# Side-chain substitutions in a minibinder against an archaeal DUF2240 family protein

The target was a DUF2240 family protein from Archaea.

Target sequence: MADTRDELAGVVDLFDGLARDELEQALVELAFKQGKEVEREAFAAEIERAVEAYYLVEAETDDDDGRDGDDSDRDAESVLVAGPAAFPTVPENGEDLPHILDVPDRELDREGLGESVAERLREEARTIAAAGDAERARELLDVSYDLEAWAPVEADDVRETLDRAFE

Starting binder sequence: PNLEEMTAEELYELFEVLKREYERLRAKFDGSEEFREEYVALKRYILRISEKAKEKILARYNQ

A model of the two together, with the target as the first chain:
């Protein structure tokens, strides 16, 4: 079972992205193959912690103009991908998942993903600096460097913002 | 090492060694620019190893 955030990232990476429900189903299948009993609600919680830690990030599909259209037919699809904090790792038995799960093929807007994650980080950095939360600021500082390895973006402004939390 | 010639298992062994090195660098990193290039480059290399290991795993099912 994918007990670490790096393994969550590895599972989504096998499919080039998974919706939350699909990732939950993949984790159920892995737990079964590993002989473990874990409730689906626990997986949902772990996924959200991984998103909060930038191990997973949301990407938009290339299914229209990248905005919600007429909501009567469908919602904008949010797909999780491995994020900048992760070292994606395929878990034990994870190689079987593409043969078990019926995941639709998707095209993701990866060109804008780096800048989108950078903007998310900037917004959170401003909130954390204003709150003076030094512990979270240190975590976001680490993410700012991870981001520069992960995508062609610069995060110097994030680090300048975070310095206020260390005062 | 030549990543193309390594098995997925060998890649994950190297990956784990380098992850520990990255964590040691992170614990000592004081935000200075002189270490930024090395720190970012090491993570990029580790991510390449992760991607290569995934490719090797998936290639087994396509043979």
């Amino acid at each position: 079972m994918a007990d670490t955030r790096d393994e969550l990232a590895g599972v989504v990476d096998l499919f080039d992205g998974l919706a939350r429900d699909e990732l939950e189903q993949a984790l159920v299948e892995l737990a079964f193959k590993q002989g473990k009993e874990v409730e689906r609600e626990a997986f949902a919680a772990e996924i959200e912690r991984a998103v909060e830690a930038y191990y997973l990030v949301e990407a938009e599909t290339d299914d229209d103009d990248g905005r919600d259209g007429d909501d009567s037919d469908r919602d904008a699809e949010s797909v999780l991908v491995a994020g900048p904090a992760a070292f994606p790792t395929v878990p034990e038995n994870g190689e079987d998942l593409p043969h078990i799960l019926d995941v639709p093929d998707r095209e993701l807007d990866r060109e804008g993903l780096g800048e989108s994650v950078a903007e998310r980080l900037r917004e959170e950095a401003r909130t954390i600096a204003a709150a003076g939360d030094a512990e979270r600021a240190r975590e976001l500082l680490d993410v700012s460097y991870d981001l520069e390895a992960w995508a062609p973006v610069e995060a110097d402004d994030v680090r300048e913002t975070l310095d206020r939390a260390f005062e | 090492p030549n990543l193309e010639e390594m098995t997925a298992e060998e890649l994950y062994e190297l990956f784990e060694v380098l992850k520990r090195e990255y964590e040691r660098l992170r614990a000592k990193f004081d935000g200075s620019e002189e270490f930024r290039e090395e720190y970012v480059a090491l993570k990029r290399y580790i991510l390449r190893i992760s991607e290569k290991a995934k490719e090797k795993i998936l290639a087994r099912y396509n043979q």

All structures and binding effects described here were computed, and would need to be confirmed by experiment.

## 1. Design with F15K, Y22A and K54F

In the starting binder, the initial parent, F15 and Y22 in helix 1 packed against target F87, and Y22 hydrogen-bonded to target D146. K54, in helix 2, formed salt bridges with target D13 and D16. With F15K, Y22A and K54F, predicted binding was weaker than the parent's.

K15 gained hydrogen bonds to the target's F87–T89 loop and F54 packed broadly, but A22 made no lasting contact. These gains probably could not offset the lost rings and salt bridges, and the parent was retained.

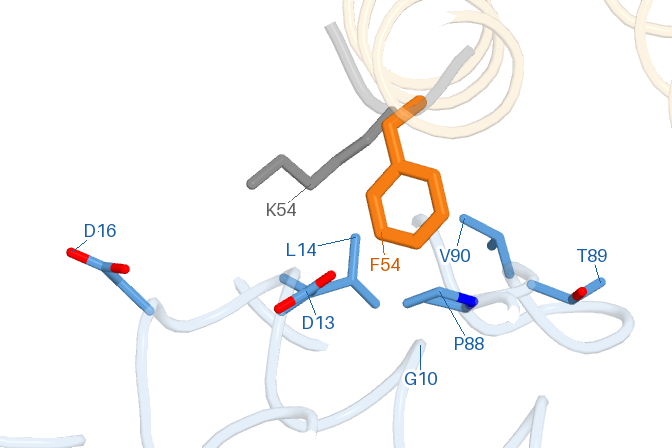
K54F near target D13, L14 and D16, with the old side chain gray, the new one orange and target residues blue. Each close-up shows one of several predicted models, with close polar atoms joined by dashes; a bond that most other predictions lack is treated as absent in the text.

## 2. Design with F29I, S50F and Y61H

The binder's loop residue F29 lay against target Y145. In helix 2, S50 hydrogen-bonded to the backbone of target P88, and Y61 rested on target E95, D96 and H99. The binder bearing F29I, S50F and Y61H was predicted to underperform the parent and was dropped.

I29 lost target Y145, F50 packed on target D13, P88 and V90, and H61 bonded to target H99. Binder Y12 also lost its hold on target T89 and V90, perhaps displaced by the bulky F50.

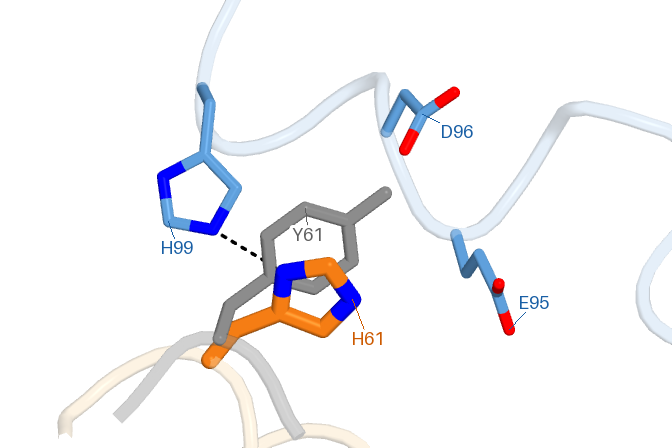
Y61H beside target E95, D96 and H99.

## 3. Design with Y12F and L47F

Binder Y12, in helix 1, packed on target T89 and hydrogen-bonded to the V90 backbone, while L47 in helix 2 only grazed target A86 and P88. When Y12F and L47F were introduced, computed binding fell sharply, so neither was kept.

F47 reached target P88, A149 and W150, but F12, lacking the hydroxyl, merely brushed V90. The missing bond and crowding at position 47 may both have contributed.

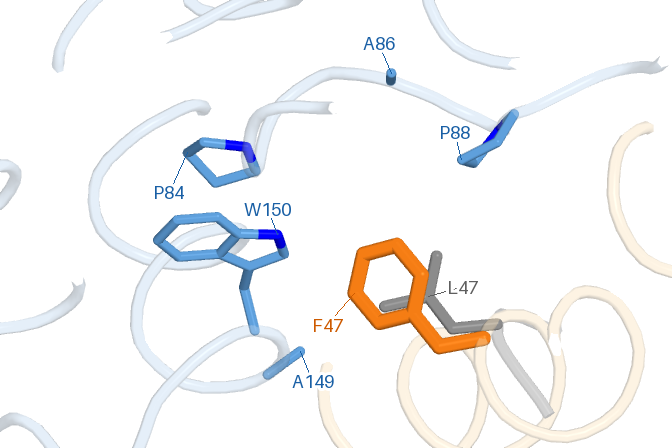
L47F among target P88, A149 and W150.

## 4. Design with K43L and Y61A

Binder K43, midway along helix 2, formed a salt bridge with target D146, bonded to the P84 backbone and packed on F87 and A149. Binder Y61 covered target E95, D96 and H99. In the predictions, the K43L/Y61A variant looked like a worse binder than the parent, which remained in place.

L43 retained only nonpolar packing, and A61 touched only target E95. Leaving the target's D146 carboxylate without its lysine partner was a plausible cost.

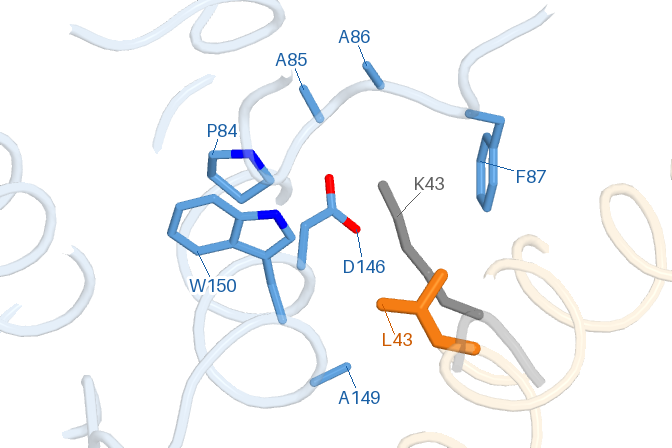
K43L near target P84, F87, D146 and A149.

## 5. Design with K43W and I57Y

K43W replaced the same lysine partner of target D146, while I57Y replaced a helix 2 residue packed on target V90 and E95. The variant was predicted to bind far less strongly than the parent and was discarded.

No reliable bound arrangement emerged, so contacts could not explain the result. The large rings may not have fitted the spaces left by slimmer side chains.

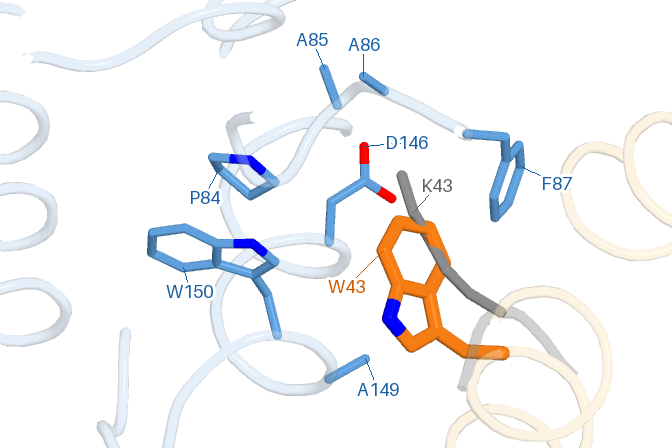
K43W near target F87, D146 and A149.

## 6. Design with Y12F and E23Q

Y12F again removed the hydroxyl from the binder residue bonded to the target V90 backbone. E23Q altered a helix 1 residue at the fringe of target F87. This binder underperformed the parent in the calculations and was not pursued.

Neither new residue held a consistent contact. Because E23 had been peripheral and both Y12F designs had declined, the tyrosine's hydrogen bond was the likelier loss.

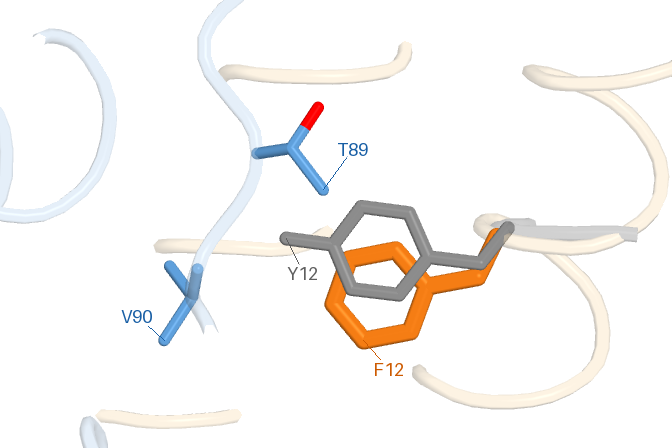
Y12F beside target T89 and V90.

## 7. Design with F29L and R44N

Binder F29 packed on target Y145, and R44 in helix 2 hydrogen-bonded to the backbone of target E148 and A149. Making F29L and R44N lowered predicted binding, leaving the parent unchanged.

L29 still met target Y145, though without an aromatic ring. N44 scarcely contacted target A149, suggesting that asparagine was too short to reach the backbone there.

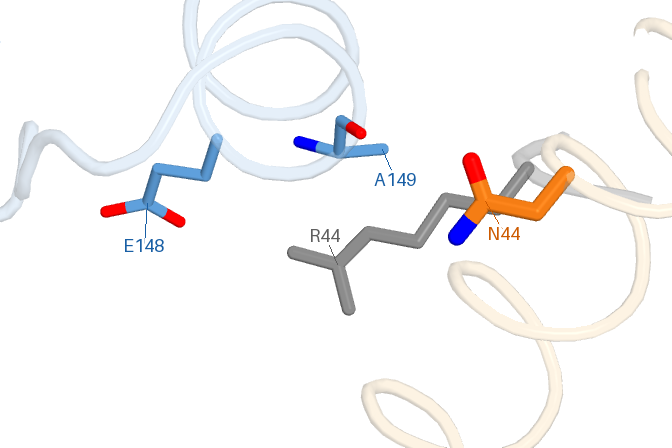
R44N beside target E148 and A149.

## 8. Design with Y22D and K54W

Binder Y22 had engaged target F87 and D146, and binder K54 the acidic target residues D13 and D16. The Y22D/K54W variant looked far worse than the parent in predicted binding and was set aside.

The complex could not be modelled with confidence. Plausibly, D22 brought a repelling charge toward target D146, while W54 exchanged a complementary charge for bulk.

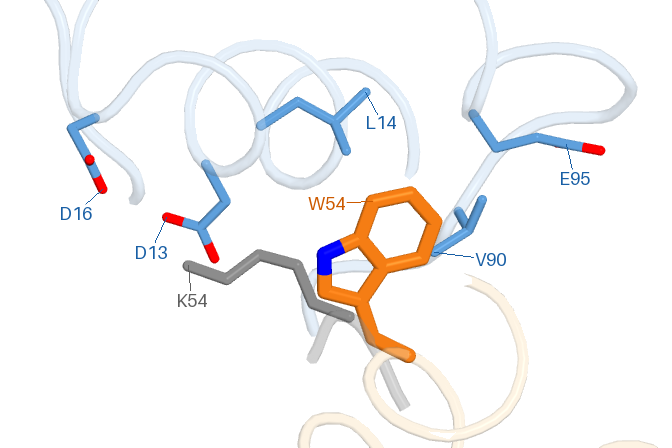
K54W near target D13, L14 and D16.

## 9. Design with F15Y, Y22W and L58D

Binder F15 and Y22 both contacted target F87, and L58 in helix 2 packed on target L14. With F15Y, Y22W and L58D, the modelled binding was less strong than the parent's, and none was adopted.

Both enlarged rings still met target F87, and Y15 bonded to the P88 backbone, but D58 lost target L14. Binder Y12 lost its contacts and K19 its salt bridge to target D6, hinting that the extra bulk had shifted helix 1.

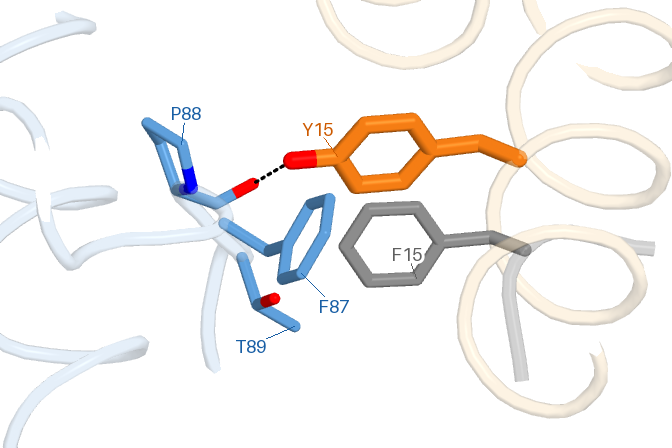
F15Y beside target F87, P88 and T89.

## 10. Design with S50L and Y61H

Binder S50 offered a hydrogen bond to the target P88 backbone, and Y61 lay over target E95, D96 and H99. The binder bearing S50L and Y61H was predicted to outperform the parent and became the new parent.

L50 packed on target F87 and P88, while H61 preserved the tyrosine's packing and bonded to target D96. Binder F15 also gained target T89. Since Y61H had also appeared in design 2, leucine's fit against this nonpolar patch was an attractive explanation, although it was not tested alone.

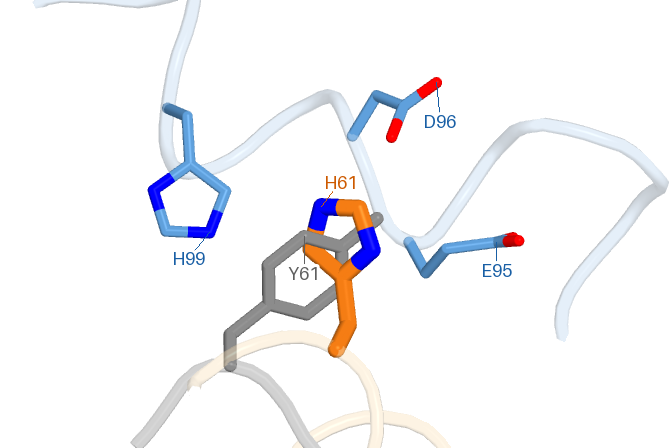
Y61H with target E95, D96 and H99.

## 11. Design with K54H and I57T

In the new parent, K54 paired with target D13 and packed on L14 and V90, while binder I57 contacted target V90 and E95. Introducing K54H and I57T sent predicted binding steeply down, and both were dropped.

H54 bonded to the target P88 backbone but left D13, and T57 hardly reached target E95. Binder Y12 also disengaged. The shorter side chains probably gave up both charge pairing and nonpolar cover.

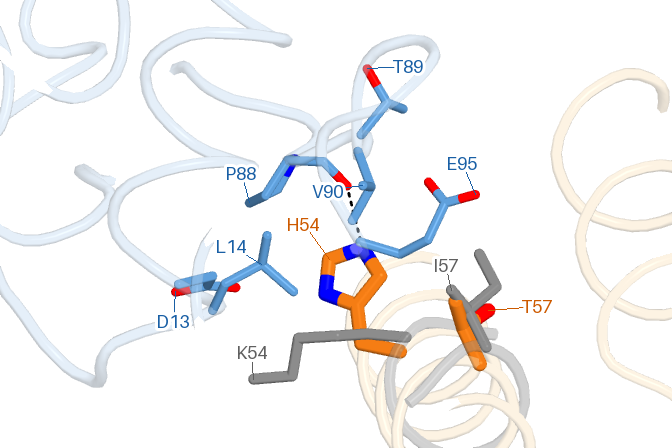
K54H and I57T near target D13, P88, V90 and E95.

## 12. Design with R36K and R44Q

Binder R36, early in helix 2, packed on target Y145 and paired with E148, close to the like-charged R159. Binder R44 bonded to the backbone of target E148 and A149. In the predictions, the R36K/R44Q variant looked neither better nor worse than the parent, which was kept.

K36 preserved those contacts and added a salt bridge to target D156. Q44 retained the bond to target A149, suggesting that reach mattered more than charge at this position.

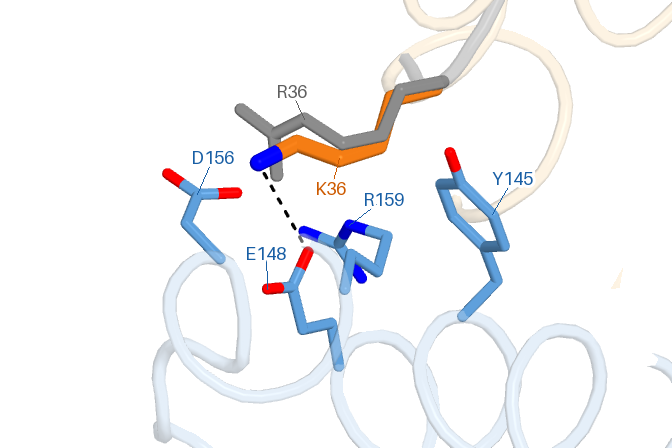
R36K among target Y145, E148, D156 and R159.

## 13. Design with L50M and K54P

Binder L50 sat on target F87 and P88, one helical turn from K54 and its salt bridge to target D13. With L50M and K54P, binding was expected to be much weaker than the parent's, and the design was abandoned.

No dependable complex was obtained. Proline removes both the charge and a backbone hydrogen-bond donor, so it may have distorted helix 2. The methionine could not be judged separately.

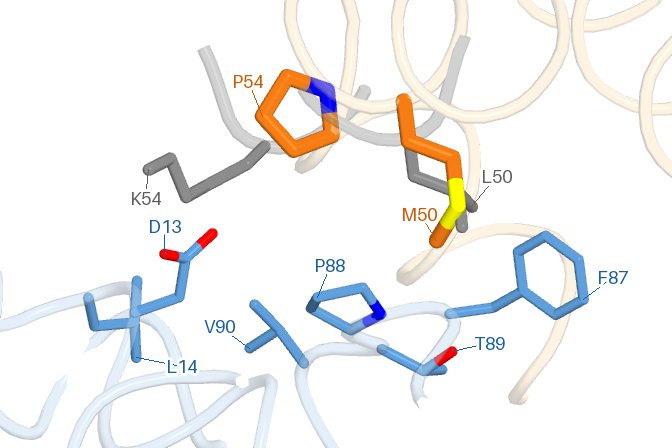
L50M and K54P near target D13, L14, F87 and P88.

## 14. Design with Y39F, K43R and L47T

In helix 2, Y39 packed on target Y145 and bonded to D146, K43 paired with that same aspartate, and L47 skimmed target A86 and P88. The binder bearing Y39F, K43R and L47T was predicted to perform like the parent and did not replace it.

F39 kept its packing without the hydrogen bond, and T47 made no regular contact. R43 maintained the salt bridge and bonded to the backbone of target P84 and A86, apparently filling the lysine's role.

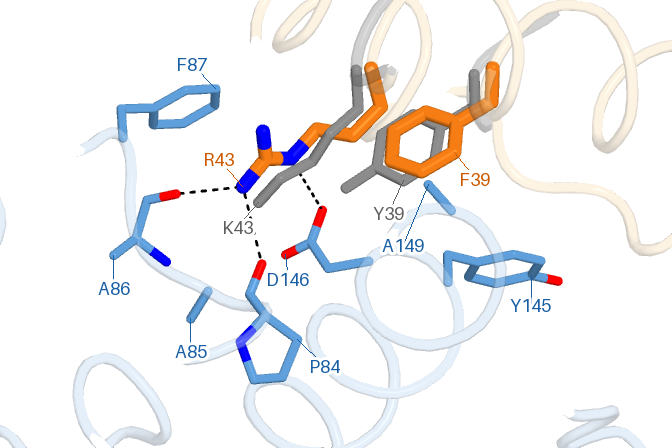
K43R and Y39F near target P84, A86, Y145 and D146.

## 15. Design with F15L and R36K

Binder F15 packed on target F87 and T89, and binder R36 engaged target Y145 and E148. When F15L and R36K were made, computed binding went down, so the parent stood.

K36 again added target D156, whereas L15 lost steady contact and binder K19 lost target D6. As R36K had been tolerated in design 12, removing the ring at position 15 was the more probable cause.

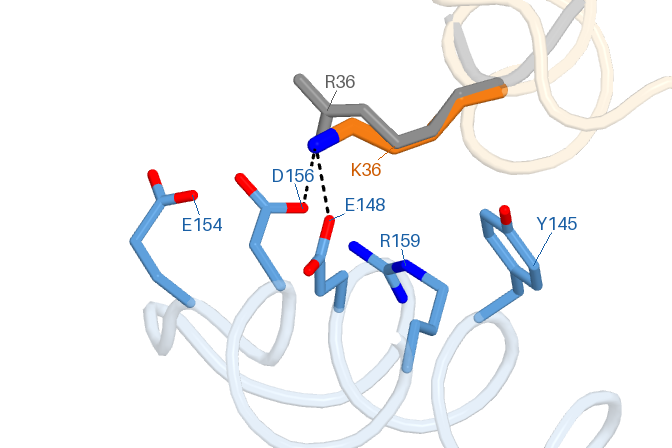
R36K beside target Y145, E148 and D156.

## 16. Design with E16F, Y22F and H61A

Binder E16, in helix 1, had no persistent target contact. Y22 engaged target F87 and D146, and H61 touched target E95, D96 and H99. The E16F/Y22F/H61A variant looked like a better binder in the predictions and was carried forward as the parent.

F16 packed on target M1 and A2, F22 stayed on F87, and A61 retained only E95. Binder R26, F29 and F35 gained contacts with target R138, L141 and Y145, respectively. Added nonpolar packing may have outweighed the lost hydrogen bonds, although no substitution could be credited individually.

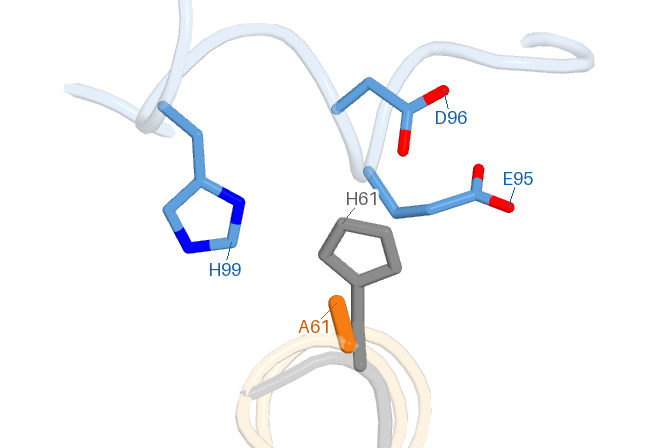
H61A beside target E95, D96 and H99.

## 17. Design with K43H, I57M and N62T

Binder K43 bridged target P84 and D146, I57 packed on target V90 and E95, and N62, at the end of helix 2, grazed target H99. With K43H, I57M and N62T, the variant was predicted to bind about as strongly as the parent, which was retained.

H43 kept the backbone bond and replaced the salt bridge with a hydrogen bond to target D146. M57 and T62 reproduced their predecessors' contacts. Polar pairing at position 43 thus seemed sufficient without a full charge.

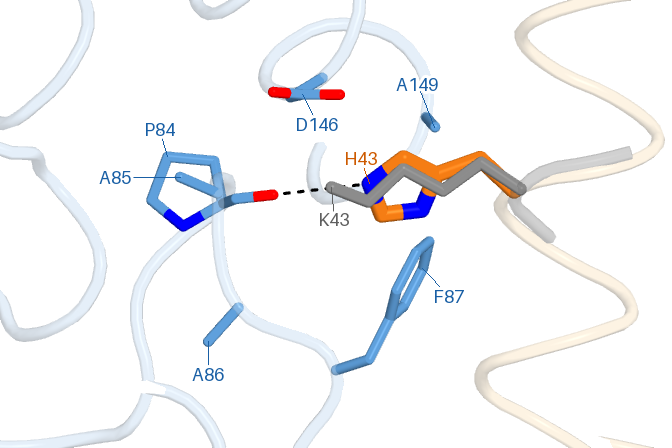
K43H near target P84, F87 and D146.

## Features favored by the target

Design 16 was the best overall, differing from the start by E16F, Y22F, S50L and Y61A. Its interface was modelled with confidence, and its predicted binding was far better than the starting binder's.

Final binder sequence: PNLEEMTAEELYELFFVLKREFERLRAKFDGSEEFREEYVALKRYILRILEKAKEKILARANQ

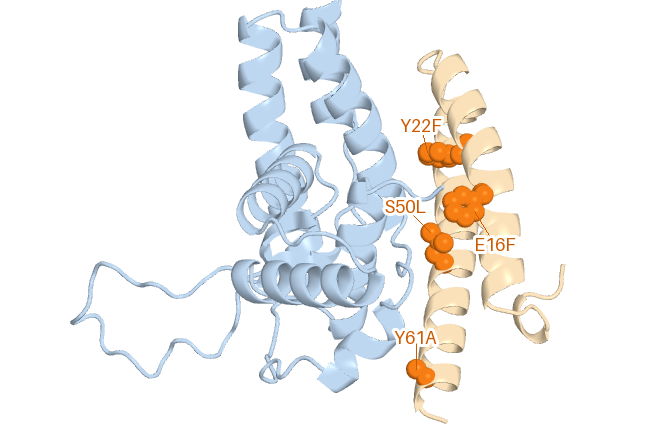
The final complex, with the target pale blue, the binder pale orange and side chains differing from the start as orange spheres.

The predictions favored nonpolar packing around target F87 and P88, supplied by binder F15, F22, I46 and L50. They also favored tyrosine at binder position 12 for the target V90 backbone, and phenylalanine at 16 and 29 for the target's N-terminus and Y145. Isoleucine or methionine suited position 57, with leucine at 58, whereas 61 needed no large side chain.

The target's acidic residues were best met by lysine at binder position 54, a hydrogen-bond donor at 43 (lysine, arginine or histidine) and a positive charge at 36. Arginine or glutamine had the reach needed at 44. Although substitutions were always tested in combination, the predictions argued against removing the Y12 hydroxyl, losing the rings at 15, 22 or 29, replacing K54, or placing bulky aromatics at 43, 47, 50 or 57.